# Substitutions in a nanobody against NEDD8

The target is the ubiquitin-like protein NEDD8.

Target sequence: MLIKVKTLTGKEIEIDIEPTDKVERIKERVEEKEGIPPQQQRLIYSGKQMNDEKTAADYKIQGGSVLHLVLWAVGLGLYQL

Starting nanobody, numbered sequentially rather than by an antibody scheme: EVQLVESGGGLVQPGGSLRLSCAASGSIDVILDTAWYRQAPGKGRELVAGIRSGGITDYADSVKGRFTISRDNAKNTLYLQMNSLRPEDTAVYYCAFLIYDRRRNSLPLYWGQGTLVTVSS

Here is the predicted structure of the unmutated complex.
Amino acid sequence: MLIKVKTLTGKEIEIDIEPTDKVERIKERVEEKEGIPPQQQRLIYSGKQMNDEKTAADYKIQGGSVLHLVLWAVGLGLYQL
Amino acid sequence: EVQLVESGGGLVQPGGSLRLSCAASGSIDVILDTAWYRQAPGKGRELVAGIRSGGITDYADSVKGRFTISRDNAKNTLYLQMNSLRPEDTAVYYCAFLIYDRRRNSLPLYWGQGTLVTVSS
């Protein structure tokens, strides 16, 4: 299923995932497209930060769902965009 | 929309203390992250301390053990207790709130206008 990952700057990327994919796998797909290491990624869905060990199905993610990407740290700031 | 109002800045001697406040008002759905940043003259804005979703706190190495961040969720107010202040802590301090907007399915980042802290003998 195709989902969107949106950054705080408004950039959107589209990734293909399965309901059984763990959040850590989703972060790996984001790395493939954006070059951001998974350990620097925070994925937010429906106002909740997602846990790496949970699956897309655990969060009821569907095709066309929008996830928000927030970075833990970028150089000197937590929210440097 | 959301408005952030900072207060508590001022002039203080080295070794002194200040408590900064940042009150959020307006249409506040879900607060995820809140943080204090500072910007000294001629320098970039740097993270001082933050509270993440789940209550995890982060501190810049330069303020650990001296500064304490806290949040009153009932008042939507973020605090920074600054102890043992040094001249290098002189800066404009800004609060920032990352707030999920349920209606728009968006995650806007709000900034305060800043409060000046001057540490000088």

Every structure and outcome here is predicted by a model, not measured.

## Tryptophan in place of Arg52, aspartate in place of Ser106

Binder Arg52 rests against target Trp72, and binder Ser106 grazes target His68. How do these substitutions alter recognition?

Prediction: Recognition improves, and this variant becomes the parent sequence. Trp52 meets target Trp72 and Leu78, plausibly burying more nonpolar surface. Asp106 only brushes target Lys6 and His68, but may contribute.

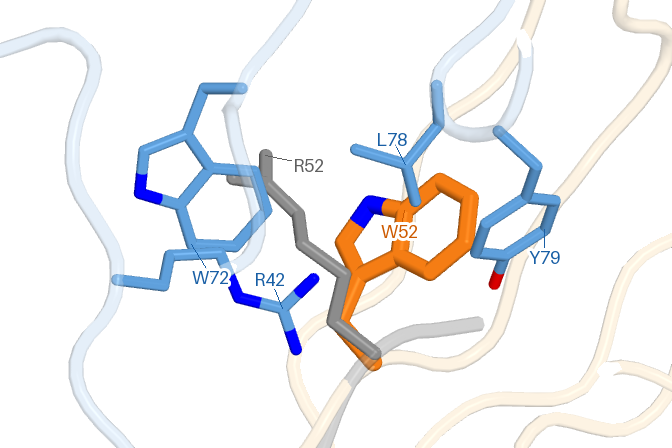
Tryptophan (orange) in place of Arg52 (gray), with target Trp72 and Leu78 (blue). Only one of the repeated predictions is pictured each time, with dashes for its possible hydrogen bonds; a bond that most other predictions lack is treated as absent in the text.

## Phenylalanine in place of Leu32, asparagine in place of Asp33, serine in place of Asp101

Leu32 contacts target Ile44, while Asp101 has no steady partner. Asp33 makes a salt bridge to target Arg42 and a hydrogen bond to target Tyr79. Where does this variant land relative to the parent sequence?

Prediction: Far below it, with no reliable binding arrangement. Neutral asparagine cannot keep the salt bridge, a likely cause.

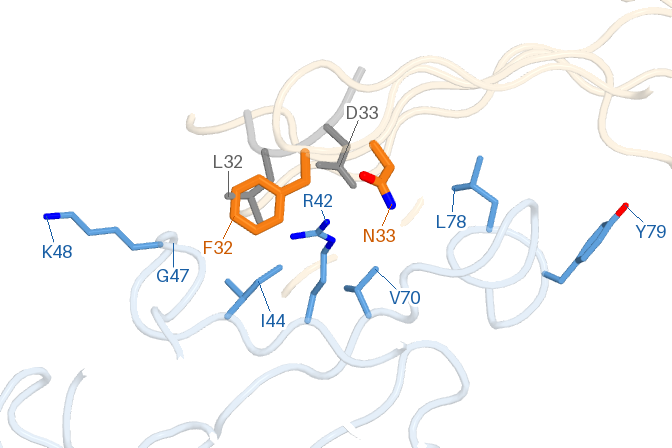
Phenylalanine and asparagine at binder positions 32 and 33, with target Arg42, Ile44 and Tyr79.

## Phenylalanine in place of Leu32, serine in place of Asp101, lysine in place of Pro108

Of these binder residues, only Leu32 has a steady partner, target Ile44. True or false: these substitutions would favor binding.

Prediction: True, and all three carry forward. Phe32 covers target Ile44 and Gly47. The nanobody shifts, its Ser53 hydrogen-bonding to target Gln49 and its Arg102 to the target's Ser46 backbone. The broader ring may fit better, and the comparison implicates Asn33 in the previous loss.

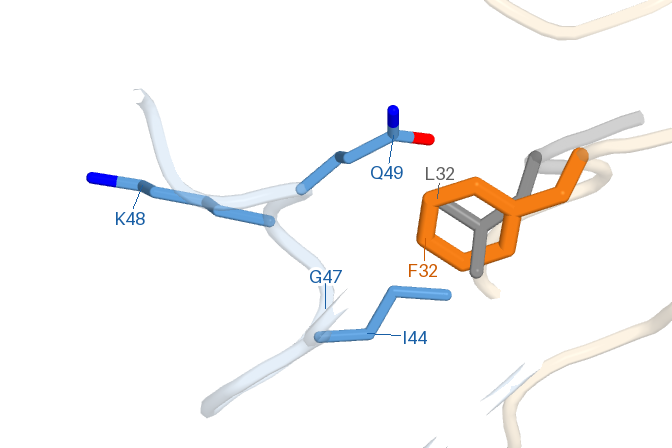
Phenylalanine in place of Leu32, with target Ile44 and Gly47.

## Tryptophan in place of Phe32, threonine in place of Tyr100

Phe32 covers target Ile44 and Gly47; Tyr100 lies against target Ser46 and Gly47. How does recognition change?

Prediction: It worsens greatly. Trp32 extends to target Lys48 and Gln49, but Thr100 has no steady contact and binder Arg102 loses its hydrogen bond. Either the bulkier ring or the branched threonine could disturb the loops.

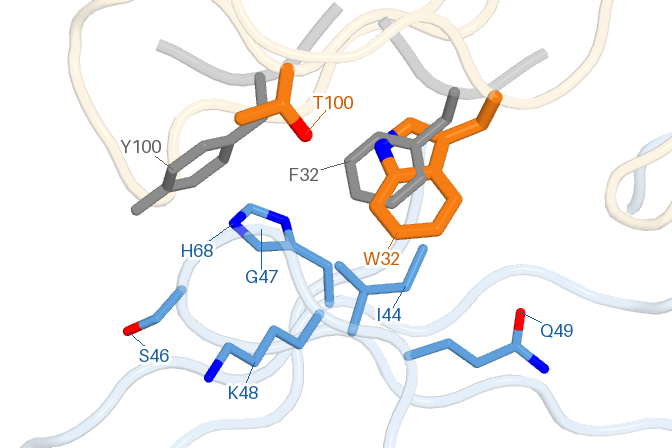
Tryptophan and threonine at binder positions 32 and 100, with target Ile44, Ser46 and Gly47.

## Valine in place of both Leu98 and Tyr100

Leu98 contacts target Leu8 and Val70; Tyr100 meets target Ser46 and Gly47. Where does this variant land?

Prediction: Far below the parent sequence. Val98 keeps only target Leu8, and Val100 just grazes target Gly47. Despite new hydrogen bonds from binder Asn105, short, branched valines seem a poor fit at one or both positions.

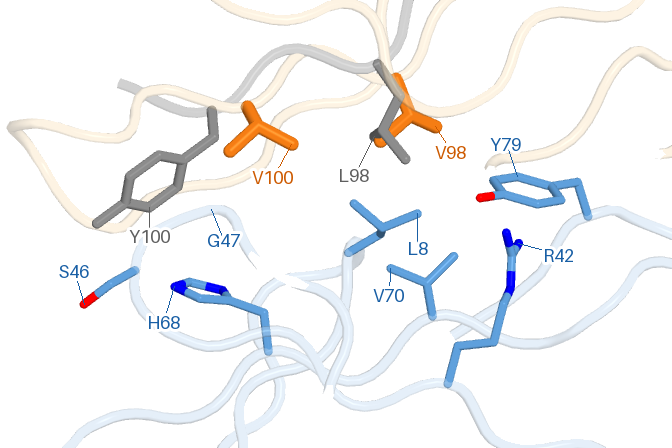
Valines at binder positions 98 and 100, with target Leu8, Gly47 and Val70.

## Leucine in place of Phe32, arginine in place of Trp52, aspartate in place of Ser101

Phe32 covers target Ile44 and Gly47, Trp52 now only skims target Trp72 and Gly77, and Ser101 has no steady partner. True or false: these reversions would favor binding.

Prediction: False; they would disfavor it. Arg52 settles against target Trp72, but Leu32 misses target Gly47, and binder Ser53 and Arg102 lose their hydrogen bonds. The parent's residues may jointly support a better orientation.

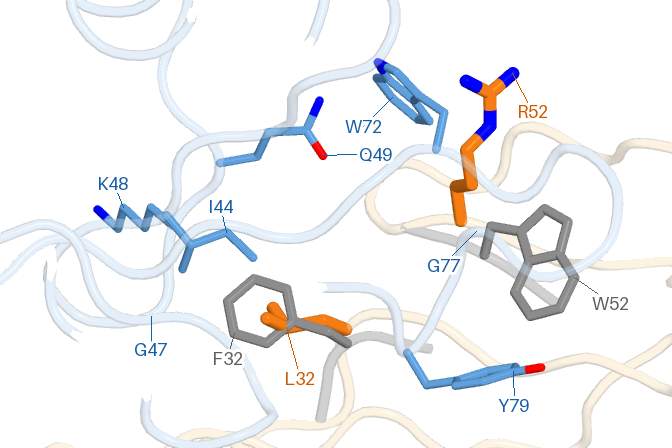
Leucine and arginine at binder positions 32 and 52, with target Ile44 and Trp72.

## Threonine in place of Asp106, asparagine in place of Leu109

Asp106 grazes target His68, and Leu109 has no steady contact. How is recognition affected?

Prediction: It is essentially unchanged, and the parent sequence stays. Thr106 still grazes target His68, while Asn109 brushes target Leu8 and Gly77. Both positions appear peripheral in this parent.

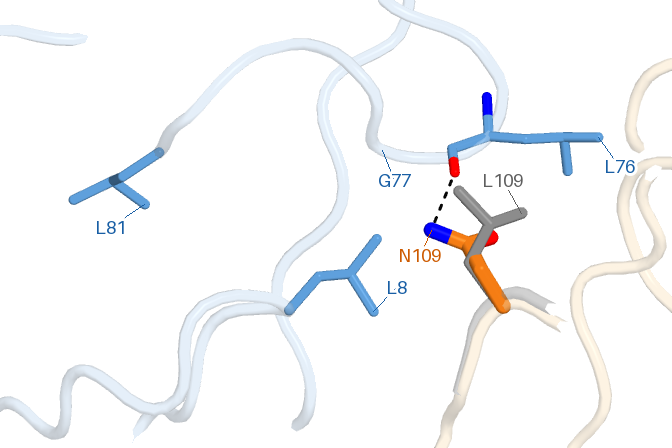
Asparagine in place of Leu109, with target Leu8 and Gly77.

## Aspartate in place of Trp52, phenylalanine in place of Leu107

Trp52 skims target Trp72 and Gly77; Leu107 sits against target Leu8 and His68. Where does this variant land?

Prediction: Far below the parent sequence. Asp52 only grazes target Val74. Phe107 adds target Ile44 and binder Asp106 gains a salt bridge to target Lys6, but the nanobody shifts, losing its Ser53 and Arg102 hydrogen bonds. Charge near nonpolar residues, or excess bulk at 107, may be responsible.

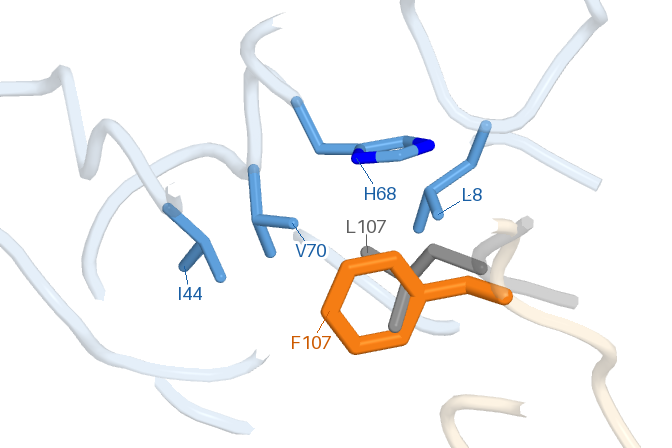
Phenylalanine in place of Leu107, with target Leu8, Ile44 and His68.

## Glycine in place of Ser53, asparagine in place of Leu98

Ser53 hydrogen-bonds to target Gln49; Leu98 contacts target Leu8 and Val70. True or false: these substitutions would favor binding.

Prediction: False; they would strongly disfavor it. Both new residues make only glancing contacts. Glycine lacks serine's hydroxyl, and polar asparagine probably suits the hydrophobic patch poorly.

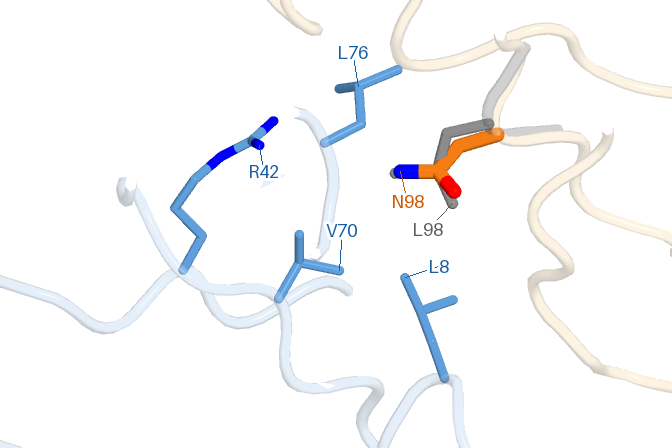
Asparagine in place of Leu98, with target Leu8 and Val70.

## Leucine in place of Phe32, proline in place of Ser53, tyrosine in place of Asp106

Phe32 covers target Ile44 and Gly47, Ser53 bonds to target Gln49, and Asp106 grazes target His68. How does recognition change?

Prediction: Hardly at all, so the parent sequence stays. Leu32 loses target Gly47, Pro53 rests against target Gln49, and Tyr106 remains marginal. New contacts from binder Asp33 and Leu109 to target Tyr79 may offset the losses.

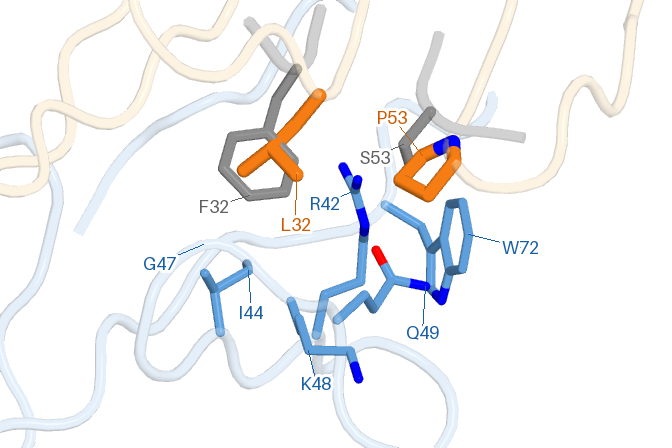
Leucine and proline at binder positions 32 and 53, with target Ile44 and Gln49.

## Histidine in place of Phe32, phenylalanine in place of Trp52

Phe32 lies over target Ile44 and Gly47; Trp52 skims target Trp72 and Gly77. Where does this variant land?

Prediction: Below the parent sequence. His32 keeps target Ile44 and hydrogen-bonds to the target's Gly47 backbone, while Phe52 meets target Trp72, Gly75 and Leu76. These contacts do not explain the decline.

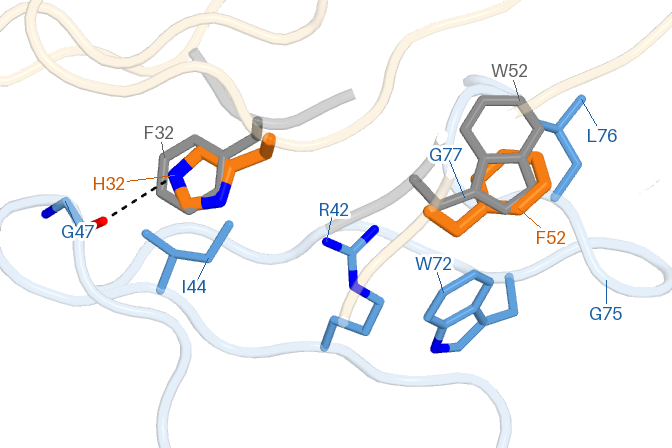
Histidine and phenylalanine at binder positions 32 and 52, with target Ile44, Gly47 and Trp72.

## Tyrosine in place of Asp58, valine in place of Leu107

Asp58 brushes target Leu76; Leu107 contacts target Leu8 and His68. True or false: these substitutions would favor binding.

Prediction: False; they would disfavor it. Tyr58 hydrogen-bonds to the target's Gly75 backbone, but Val107 trades target Leu8 for Ile44, and binder Arg102 loses its hydrogen bond. Valine may be too short here.

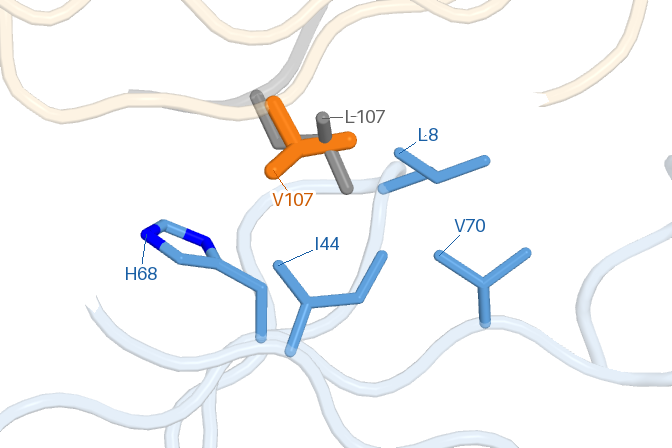
Valine in place of Leu107, with target Leu8, Ile44 and His68.

## Valine in place of Trp52, threonine in place of Leu107

Trp52 skims target Trp72 and Gly77; Leu107 meets target Leu8 and His68. How is recognition affected?

Prediction: It worsens greatly. Val52 contacts target Trp72, but Thr107 loses target Leu8, and binder Asn105 loses its backbone hydrogen bond to target His68. A small polar residue probably covers this patch poorly.

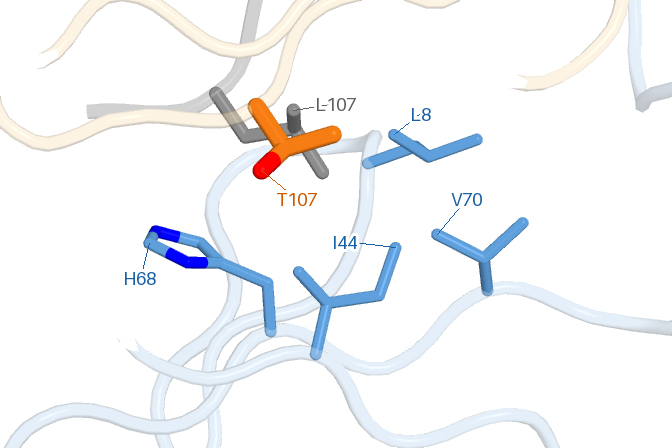
Threonine in place of Leu107, with target Leu8 and His68.

## Methionine in place of Thr34, glycine in place of Tyr100

Thr34 has no steady contact; Tyr100 lies against target Ser46 and Gly47. Where does this variant land?

Prediction: Far above the parent sequence, which it replaces. Neither new residue steadily touches NEDD8, but the nanobody resettles. Its Ser101 makes a backbone-to-backbone hydrogen bond with target Gly47, its Phe32 reaches target Lys48, and its Arg102 rests on target Ser46 instead of hydrogen-bonding. Glycine may allow a loop shape that tyrosine, threonine and valine resist, although Met34 could also contribute.

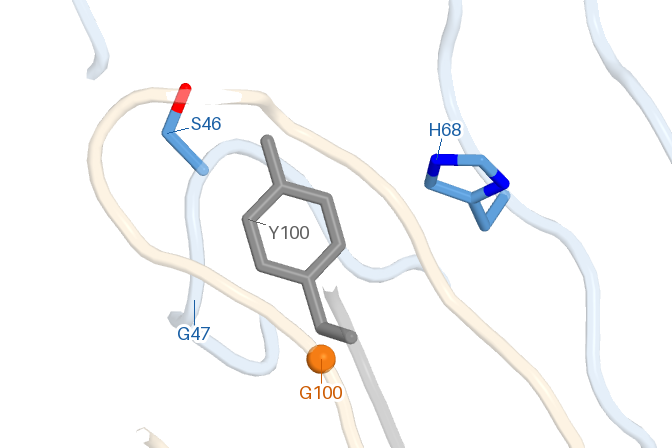
Glycine in place of Tyr100, with target Ser46 and Gly47.

## Threonine in place of Leu98, tyrosine in place of Arg102

Leu98 now contacts target Leu8, Val70 and Tyr79; Arg102 rests on target Ser46. True or false: these substitutions would favor binding.

Prediction: False; they would strongly disfavor it, and no dependable complex emerges. Lost hydrophobic contact would fit the other results at position 98, though Tyr102 may share the blame.

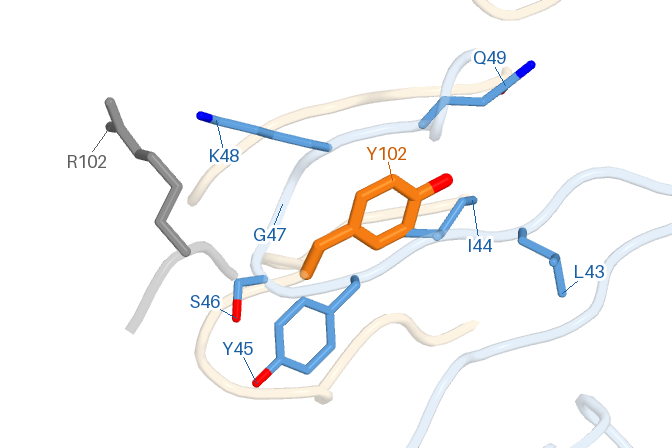
Tyrosine in place of Arg102, overlaid on the parent's pose, with target Ser46.

## Glutamate in place of Phe32, tyrosine in place of Leu109

Phe32 spans target Ile44, Gly47 and Lys48; Leu109 now meets target Tyr79. How does recognition change?

Prediction: It worsens greatly, leaving the nanobody's placement uncertain. Burying a charge against target Ile44 is probably costly, though Tyr109 may also interfere.

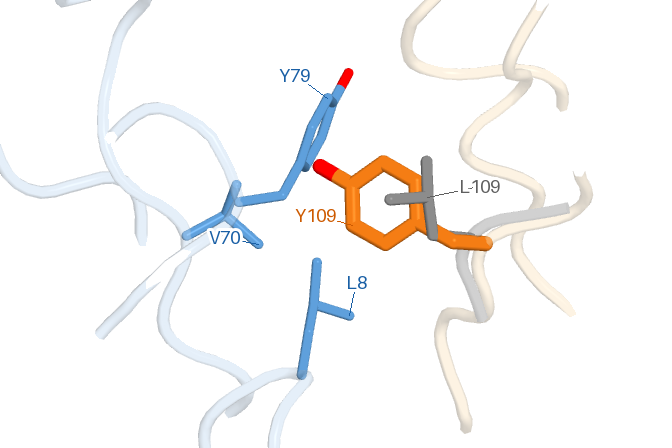
Tyrosine in place of Leu109, overlaid on the parent's pose, with target Leu8 and Tyr79.

## Valine in place of Arg102, phenylalanine in place of Leu107, isoleucine in place of Leu109

Arg102 touches target Ser46, Leu107 spans target Leu8, Ile44 and His68, and Leu109 meets target Tyr79. Where does this variant land?

Prediction: Far below the parent sequence, with no trustworthy contacts to inspect. Both variants carrying Phe107 fare badly, suggesting crowding, but neither isolates it.

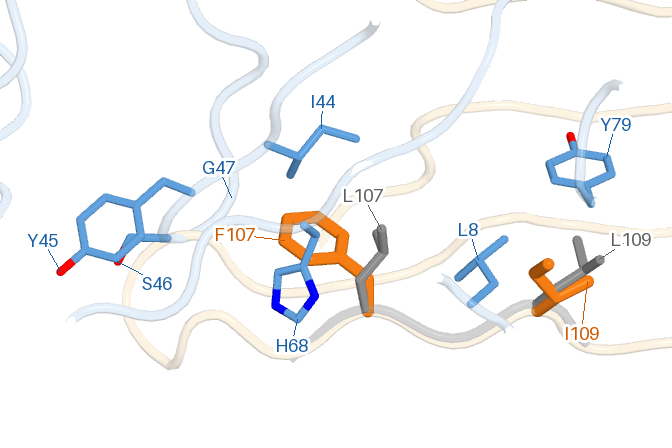
Phenylalanine and isoleucine at binder positions 107 and 109, overlaid on the parent's pose, with target Leu8, His68 and Tyr79.

## What NEDD8 wants from a binder

The best design is the variant that introduces Met34 and Gly100, inheriting Phe32, Trp52, Ser101, Asp106 and Lys108. It is predicted to be far better than the start.

Final sequence: EVQLVESGGGLVQPGGSLRLSCAASGSIDVIFDMAWYRQAPGKGRELVAGIWSGGITDYADSVKGRFTISRDNAKNTLYLQMNSLRPEDTAVYYCAFLIGSRRRNDLKLYWGQGTLVTVSS

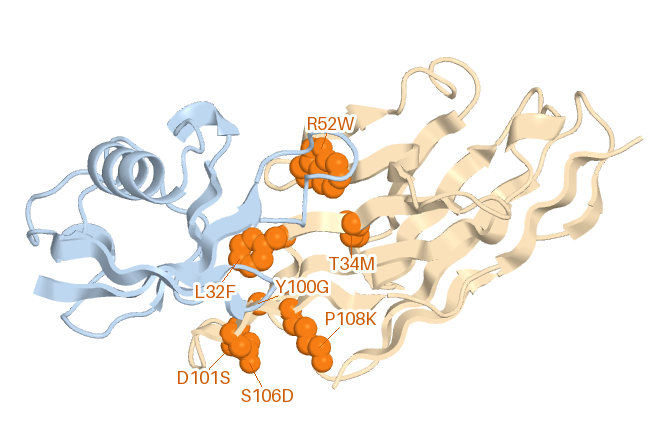
The final complex, with NEDD8 pale blue, the nanobody pale orange and substituted side chains as orange spheres.

The predictions favor hydrophobic cover for target Leu8, Ile44 and Val70, supplied by binder Phe32, Leu98 and Leu107, with leucine also workable at 32. Binder Tyr37, Trp52, Ile56 and Leu109 add nonpolar contact along the target's Trp72 to Tyr79 stretch.

Around this core, they favor binder Asp33 pairing with target Arg42, and hydrogen bonds from binder Ser53 to target Gln49 and from binder Asn105 to target Ser46, Val66 and His68. Glycine at binder position 100, together with Met34, appears to let the neighboring backbone bond to target Gly47.

Although the substitutions come in groups, the predictions argue against removing the binder's charge at 33, adding charge at 32 or 52, shortening the leucines at 98 and 107 or making them polar, and enlarging 107. Extra contacts alone do not ensure a better prediction.